# Designing a minibinder against PYRAB11210

The target is the UPF0127 protein PYRAB11210 from Pyrococcus abyssi.

Target sequence: MGVIINESKSVKWEGKVEIADNFIKRAFGFMLRNPGHALIFILPFETRFNATIHGFFMLKSIDVIFLDSEKTVVDVTTLRPWRIYVPKKAAKYVIEGPVGLRKVLKVEVGDKVEWIT

Starting binder sequence: SKEDVIAAIEQHLARLQAPLGQMGGSFSKEQLKAIVRRVREAQGEISDEDVDDIVEEAVKQAEAKAEEMKRRQ

In silico complex, binder last:
């Protein structure tokens, strides 16, 4: 059980928080799964290209929050199945979760976000 | 941009192919084309003429990634 915190707005989202800590998790994401928890990717390079996301074989839409290396929100989107999203800015961290995540966290570009697994 | 979307598709298809190969499977070229066409239907930024080129490039990238994974064993 874990939490994601928007420190800029003093709000939180409580639920399972998983770090994608192997290349299977990083490659497959929420493919063929219902997104019932948050999945966090730590990218090897802070670029727009490495932070692109895909909806191949996804069952449901997900909310996605892109963070730079200082954990500042640089972009936010909702990814629908079978779509590709290229973030507006380079990111170091990507948080994927169920639709509603971005609303609960009230995230906006410039907010600071932390998490506890 | 269209170029960014194409590059993203190529990269992500290659990332899927390499681990599938280690698990005893992989997408055929026809399956990869079907995936790209499905993305085109949902997104509309790539043309039908781009499909073959995207798949060929994804296969090349997947082969390179599979070789890298063998060296890391």
């Amino acid at each position: 059980m874990g939490v994601i915190i928007n420190e800029s707005k003093s709000v939180k989202w409580e639920g399972k928080v998983e770090i994608a800590d192997n290349f299977i998790k990083r490659a497959f994401g929420f493919m063929l799964r219902n997104p019932g928890h948050a999945l966090i990717f730590i990218l090897p390079f802070e670029t727009r290209f490495n932070a692109t996301i895909h909806g191949f074989f996804m069952l449901k839409s997900i909310d996605v929050i892109f963070l730079d290396s200082e954990k500042t929100v640089v972009d936010v989107t909702t990814l629908r199945p079978w779509r590709i999203y290229v973030p507006k800015k380079a990111a170091k961290y990507v948080i994927e979760g169920p639709v509603g995540l971005r609303k609960v966290l009230k995230v906006e570009v410039g907010d600071k976000v932390e998490w506890i697994t | 941009s269209k170029e960014d979307v194409i590059a993203a598709i190529e990269q992500h298809l290659a990332r899927l192919q390499a681990p599938l190969g280690q698990m005893g499977g992989s997408f055929s070229k026809e399956q990869l084309k079907a995936i790209v066409r499905r993305v085109r239907e949902a997104q509309g930024e790539i043309s039908d003429e781009d499909v073959d080129d995207i798949v060929e490039e994804a296969v090349k990238q997947a082969e390179a990634k599979a070789e890298e994974m063998k060296r890391r064993q």

None of these binders has been made or tested, so every structure and every effect on binding is a computed prediction.

## The binder's first and second helices

What does D4F/Q43W, which puts an aromatic residue on each of helices 1 and 2, do to the starting design?

Predicted binding is greatly reduced, and the start remains the running best. Binder Asp4 forms a salt bridge with target Arg48 and touches Val86, while binder Gln43 lies against target Arg83 and Ile84 and hydrogen-bonds to the Ile84 backbone. The mutant cannot be placed reliably on the target, so its contacts are unknown, and neither edit can be blamed alone.

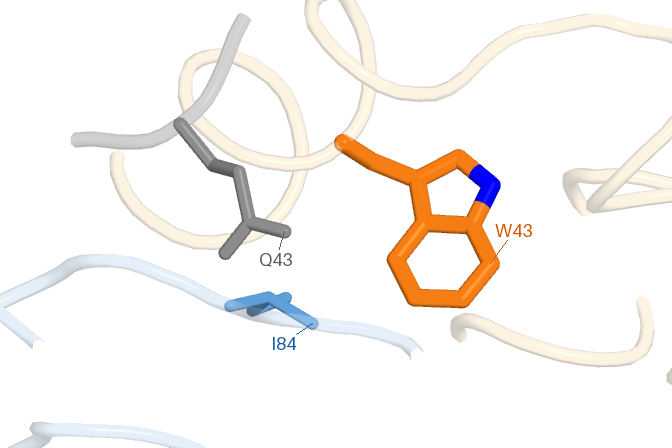
Q43W near target Ile84, with the old binder laid onto the new pose; the old side chain is gray, the new one orange and the target blue. The close-ups each come from a single predicted structure, whose polar contacts are dashed; some don't hold up in repeat predictions, and the text doesn't count them.

How does D4E/Q11Y, on helix 1, compare?

It ranks higher and becomes the running best. Binder Glu4 keeps the salt bridge to target Arg48 and the contact with Val86. Binder Tyr11 meets target Phe49 as glutamine does, and its ring may suit that aromatic neighbor better, though the edits are not separated. The gain comes despite binder Arg15 now sitting near the like charge of target Arg26.

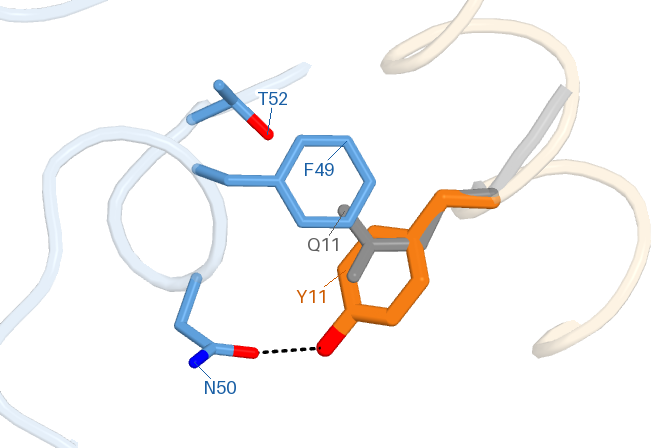
Q11Y beside target Phe49, Asn50 and Thr52.

What happens with H12V/R38M/A42W, spanning both helices?

Predicted affinity is far lower, and the edits are dropped. In the running best, binder His12 hydrogen-bonds to the side chain and backbone of target Thr52 and rests against His54 and Phe56. Binder Arg38 and Ala42 both touch target Trp82. Valine cannot make histidine's side-chain hydrogen bonds, a plausible cause, but the mutant yields no dependable complex in which to check this.

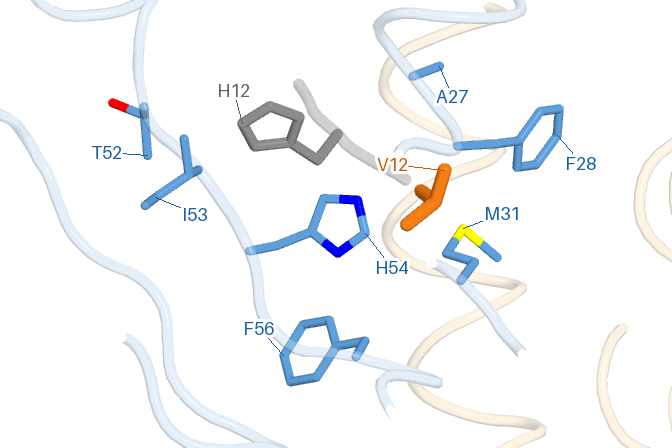
H12V among target residues including Thr52, Ile53, His54 and Phe56.

Does enlarging two hydrophobic residues, with L13Y/V39I, help or hurt?

This mutant ranks far lower and is set aside. Binder Leu13 and Val39 converge on target Phe56 from helices 1 and 2. Larger side chains may crowd that shared site, although the mutant's position on the target is too uncertain to show it.

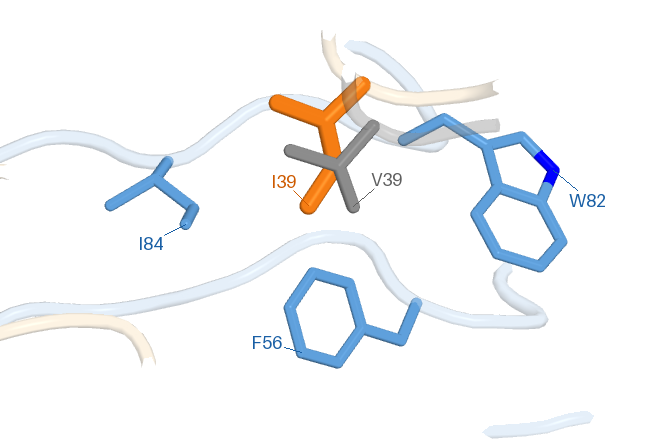
V39I near target Phe56, Trp82 and Ile84.

What of E4Q/V39L, which removes a charge from helix 1 and lengthens a side chain on helix 2?

Predicted binding is much weaker, so the running best stands. Glutamine cannot reproduce the salt bridge from binder Glu4 to target Arg48, and leucine adds bulk where binder Val39 meets target Phe56. No trustworthy binding arrangement emerges. Enlarging position 39 is common to this mutant and the previous one, which casts suspicion on it.

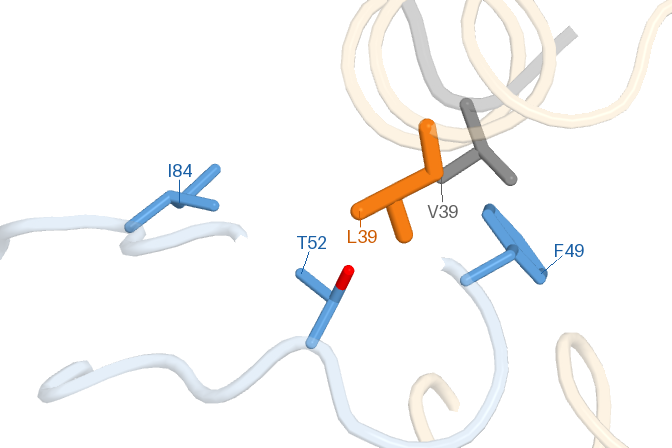
V39L with target Phe49, Thr52 and Ile84, the old binder overlaid on the new pose.

## Around target Phe23 and Phe28

How does A7F/L16I/P19L, all along helix 1, fare?

Predicted binding is improved, and all three edits are carried forward. Binder Pro19 touches only target Phe23, whereas Leu19 also reaches Ile24 and Phe28. Removing proline may steady the helix as well as cover more of this hydrophobic patch. Binder Ile16 keeps leucine's contacts with target Ala27, Phe28, Met31 and Phe56. Binder Phe7 meets target Phe49 as alanine does, while binder Tyr11 leaves that ring.

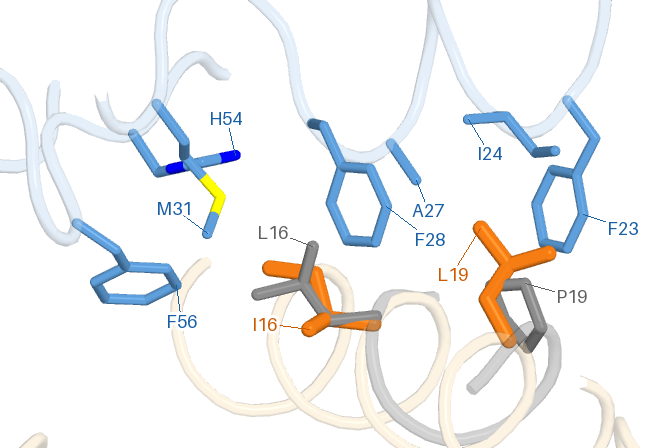
L16I/P19L facing target residues including Phe23, Ile24, Phe28 and Met31.

What follows from I16L/L19A, which restores leucine at 16 and shortens residue 19?

Predicted affinity is higher, making this the running best. Binder Ala19 still touches target Phe23, Ile24 and Phe28, so a methyl group seems enough there. Binder Leu16 holds only target Phe28 and Met31, but binder Ala18 gains target Phe23 and binder His12 gains packing against target Thr52 and Ile53. A smaller residue 19 may let the helix settle more favorably, though neither edit is tried alone.

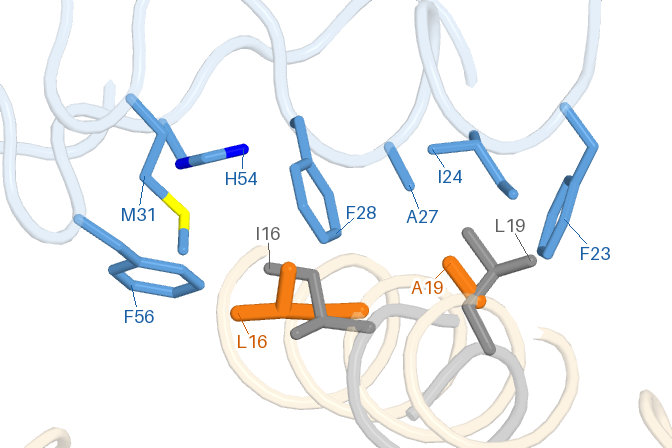
I16L/L19A facing target residues including Phe23, Ile24, Phe28 and Met31.

## Helix 2 and the target's Trp82 loop

Where does Y11L/V39W/K65V, with an edit in each helix, rank?

It ranks far lower and is not kept. Binder residue 39 leaves target Phe56 for Arg83, while binder His12 loses target Phe56 and binder Phe27 loses target Phe57. Binder Leu11 only grazes target Asn50, where tyrosine rests, and binder Val65 retains lysine's contact with target Phe23. Tryptophan is probably too large for the site around Phe56, in keeping with the other enlargements of Val39.

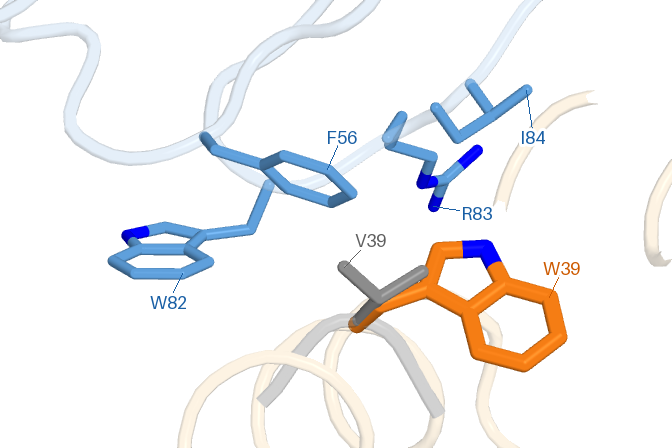
V39W with target Phe56, Trp82, Arg83 and Ile84.

What is the effect of Q22F/Q43V, replacing glutamines on helices 1 and 2?

Predicted binding is sharply reduced, and both glutamines stay. Binder Phe22 turns a glancing contact with target Ile24 into a firm one. Binder Val43, however, touches target Arg83 in place of Ile84 and loses the hydrogen bond to the Ile84 backbone. Both mutants lacking Gln43 fare badly, suggesting that its amide matters.

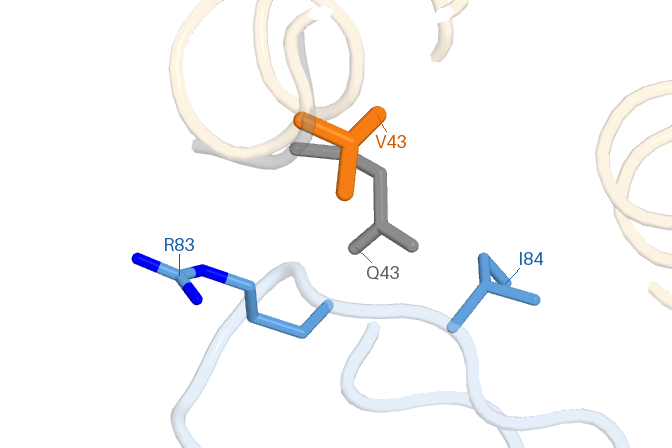
Q43V beside target Arg83 and Ile84.

How does the design respond to R15Y/R38I/A42Q, on helices 1 and 2?

Predicted affinity is much lower, leaving the running best in place. The contacts do not readily explain this. Binder Tyr15 removes the like-charge pairing with target Arg26, hydrogen-bonds to it and touches Phe23 and Ala27. Binder Ile38 and Gln42 both keep target Trp82. Binder His12 does lose its packing against target Thr52, but that is thin evidence.

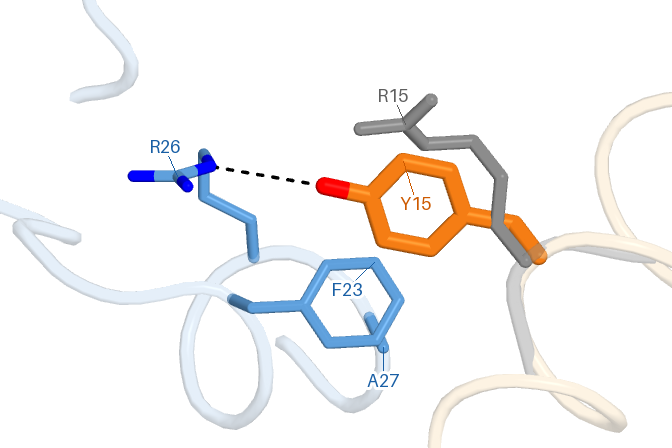
R15Y next to target Phe23, Arg26 and Ala27.

What about F7K/R38T/A42Y, which revisits the same helix 2 positions?

Predicted binding is essentially unchanged, and the edits are not adopted. Binder Thr38 and Tyr42 still lie against target Trp82. The hydrogen bond from residue 42 to target Arg83 also survives, as it uses the binder's backbone. Binder Lys7 only brushes target Phe49, hinting that a ring at position 7 is dispensable.

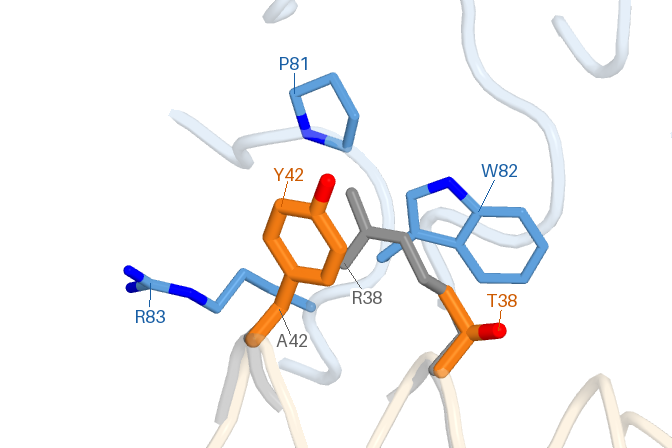
R38T/A42Y alongside target Pro81, Trp82 and Arg83.

## The start of helix 1 and target Phe49

What comes of F7A/D53E, on helices 1 and 3?

The mutant ranks about level with the running best, which is retained. Binder Ala7 still touches target Phe49, and binder Tyr11 returns to that ring, perhaps making up for the lost bulk. Binder residue 53 has no lasting target contact as either aspartate or glutamate.

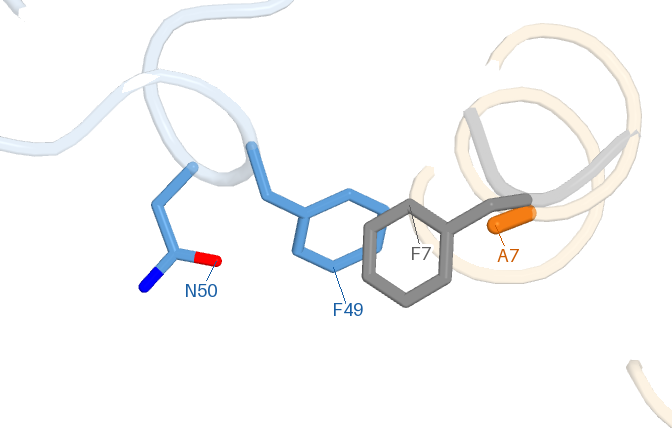
F7A near target Phe49 and Asn50.

How does F7M/Y11L, removing two rings from helix 1, turn out?

Predicted affinity is about the same, so Phe7 and Tyr11 remain. Binder Met7 keeps the contact with target Phe49, and binder residue 11 shifts from target Asn50 to Phe49. That ring appears to accept flexible nonpolar partners as readily as aromatic ones.

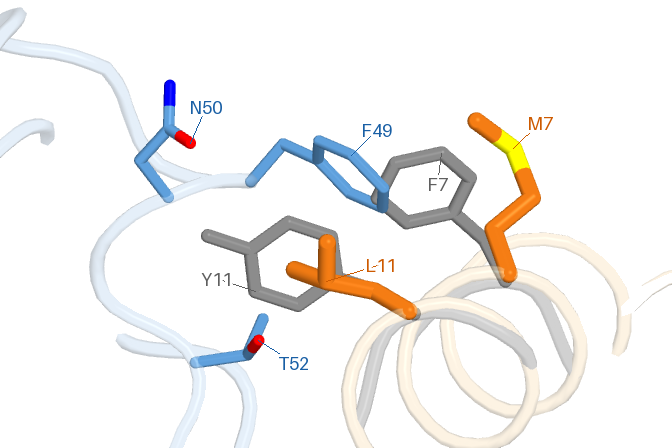
F7M/Y11L with target Phe49, Asn50 and Thr52.

What does E4M/R38M do, swapping charges on helices 1 and 2 for methionine?

It leaves predicted binding roughly unchanged and is not carried forward. Binder Met4 gives up the salt bridge to target Arg48 but lies against Phe49 and Val86, so nonpolar contact may compensate. Binder Met38 touches target Trp82 just as arginine does, which makes R38M an unlikely sole cause of the drop with H12V/R38M/A42W.

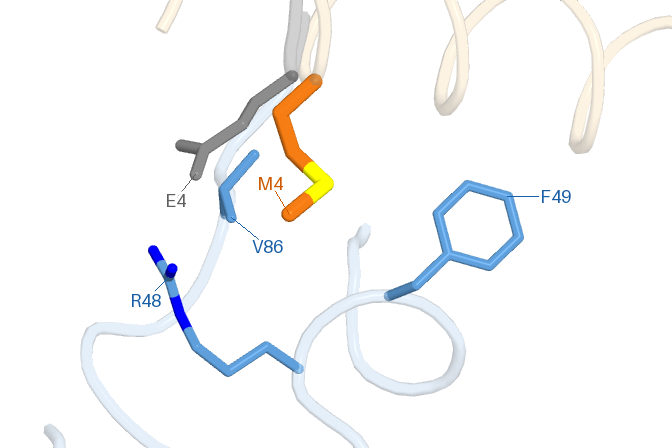
E4M among target Arg48, Phe49 and Val86.

Where does E4Y/L16I/K65W, on helices 1 and 3, land?

It ranks about the same, and the running best holds. Binder Tyr4 keeps target Phe49 without the salt bridge, and binder Trp65 meets target Phe23 as lysine does. Binder Ile16 adds target Ala27, His54 and Phe56 to Phe28 and Met31. Broader contact evidently need not mean stronger predicted binding, although gains and losses could be cancelling.

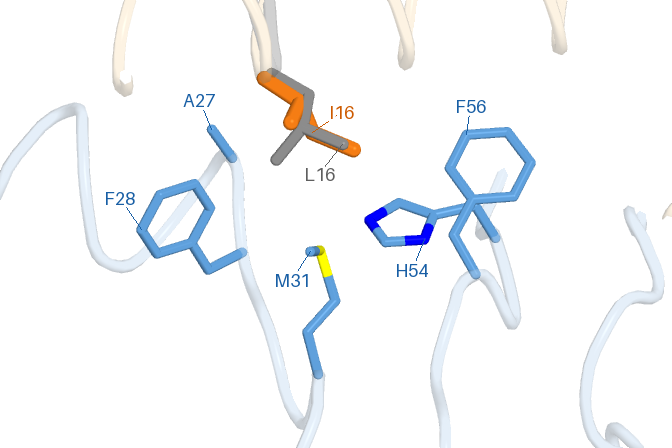
L16I with target Ala27, Phe28, Met31, His54 and Phe56.

What results from A8Y/Y11S/R38V, on helices 1 and 2?

Predicted binding is far weaker, and the edits are discarded. In the running best, binder Ala8 sits against target Thr52, binder Tyr11 against target Asn50 and binder Arg38 against target Trp82. The mutant finds no convincing placement. Since positions 11 and 38 tolerate some other residues, a tyrosine too bulky for alanine's space is the likeliest explanation, though an unproven one.

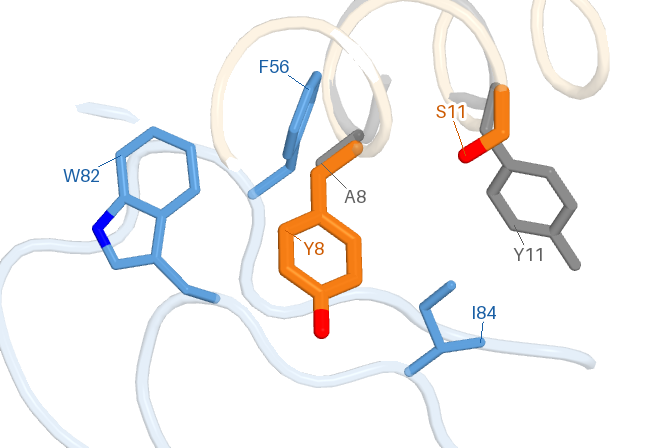
A8Y/Y11S with target Phe56, Trp82 and Ile84, the old binder superimposed on the new pose.

## The whole interface

The overall best is the design reached with I16L/L19A. It differs from the start by D4E/A7F/Q11Y/P19A and ranks far higher, with a confidently predicted interface.

Final binder sequence: SKEEVIFAIEYHLARLQAALGQMGGSFSKEQLKAIVRRVREAQGEISDEDVDDIVEEAVKQAEAKAEEMKRRQ

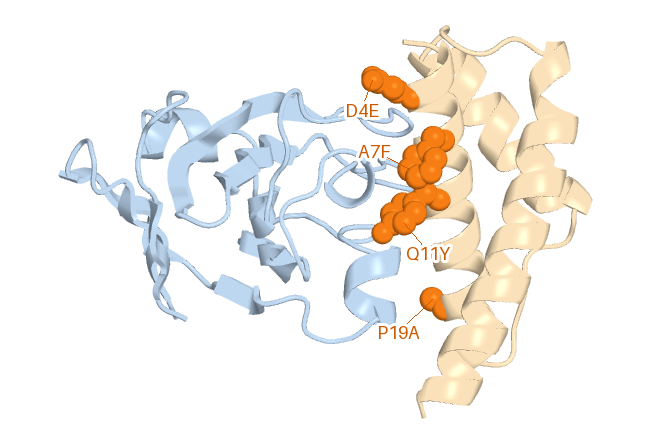
The final complex, with the target pale blue, the binder pale orange and side chains that differ from the start as orange spheres.

The predictions favor a binder that covers this target's aromatic residues with closely fitting nonpolar side chains. Binder Leu13, Phe27, Ile35 and Val39 gather around target Phe56 and Phe57. Over target Phe23, Ile24, Phe28 and Met31, the best-ranked designs carry leucine or isoleucine at binder position 16 and a small, helix-friendly alanine in place of proline at 19. Polar side chains appear valuable at binder His12 and Gln43, which hydrogen-bond to target Thr52 and the Ile84 backbone, respectively.

There is more freedom near target Phe49, where binder positions 4, 7 and 11 accept varied side chains and the salt bridge to target Arg48 seems optional. Binder positions 38 and 42, against target Trp82, tolerate some substitutions, though others occur in poorly ranked mutants.

The predictions argue against enlarging binder Val39 and, less firmly, Ala8 or Leu13, and against replacing His12 or Gln43. Each of these cautions is inferred from mutants carrying several edits at once.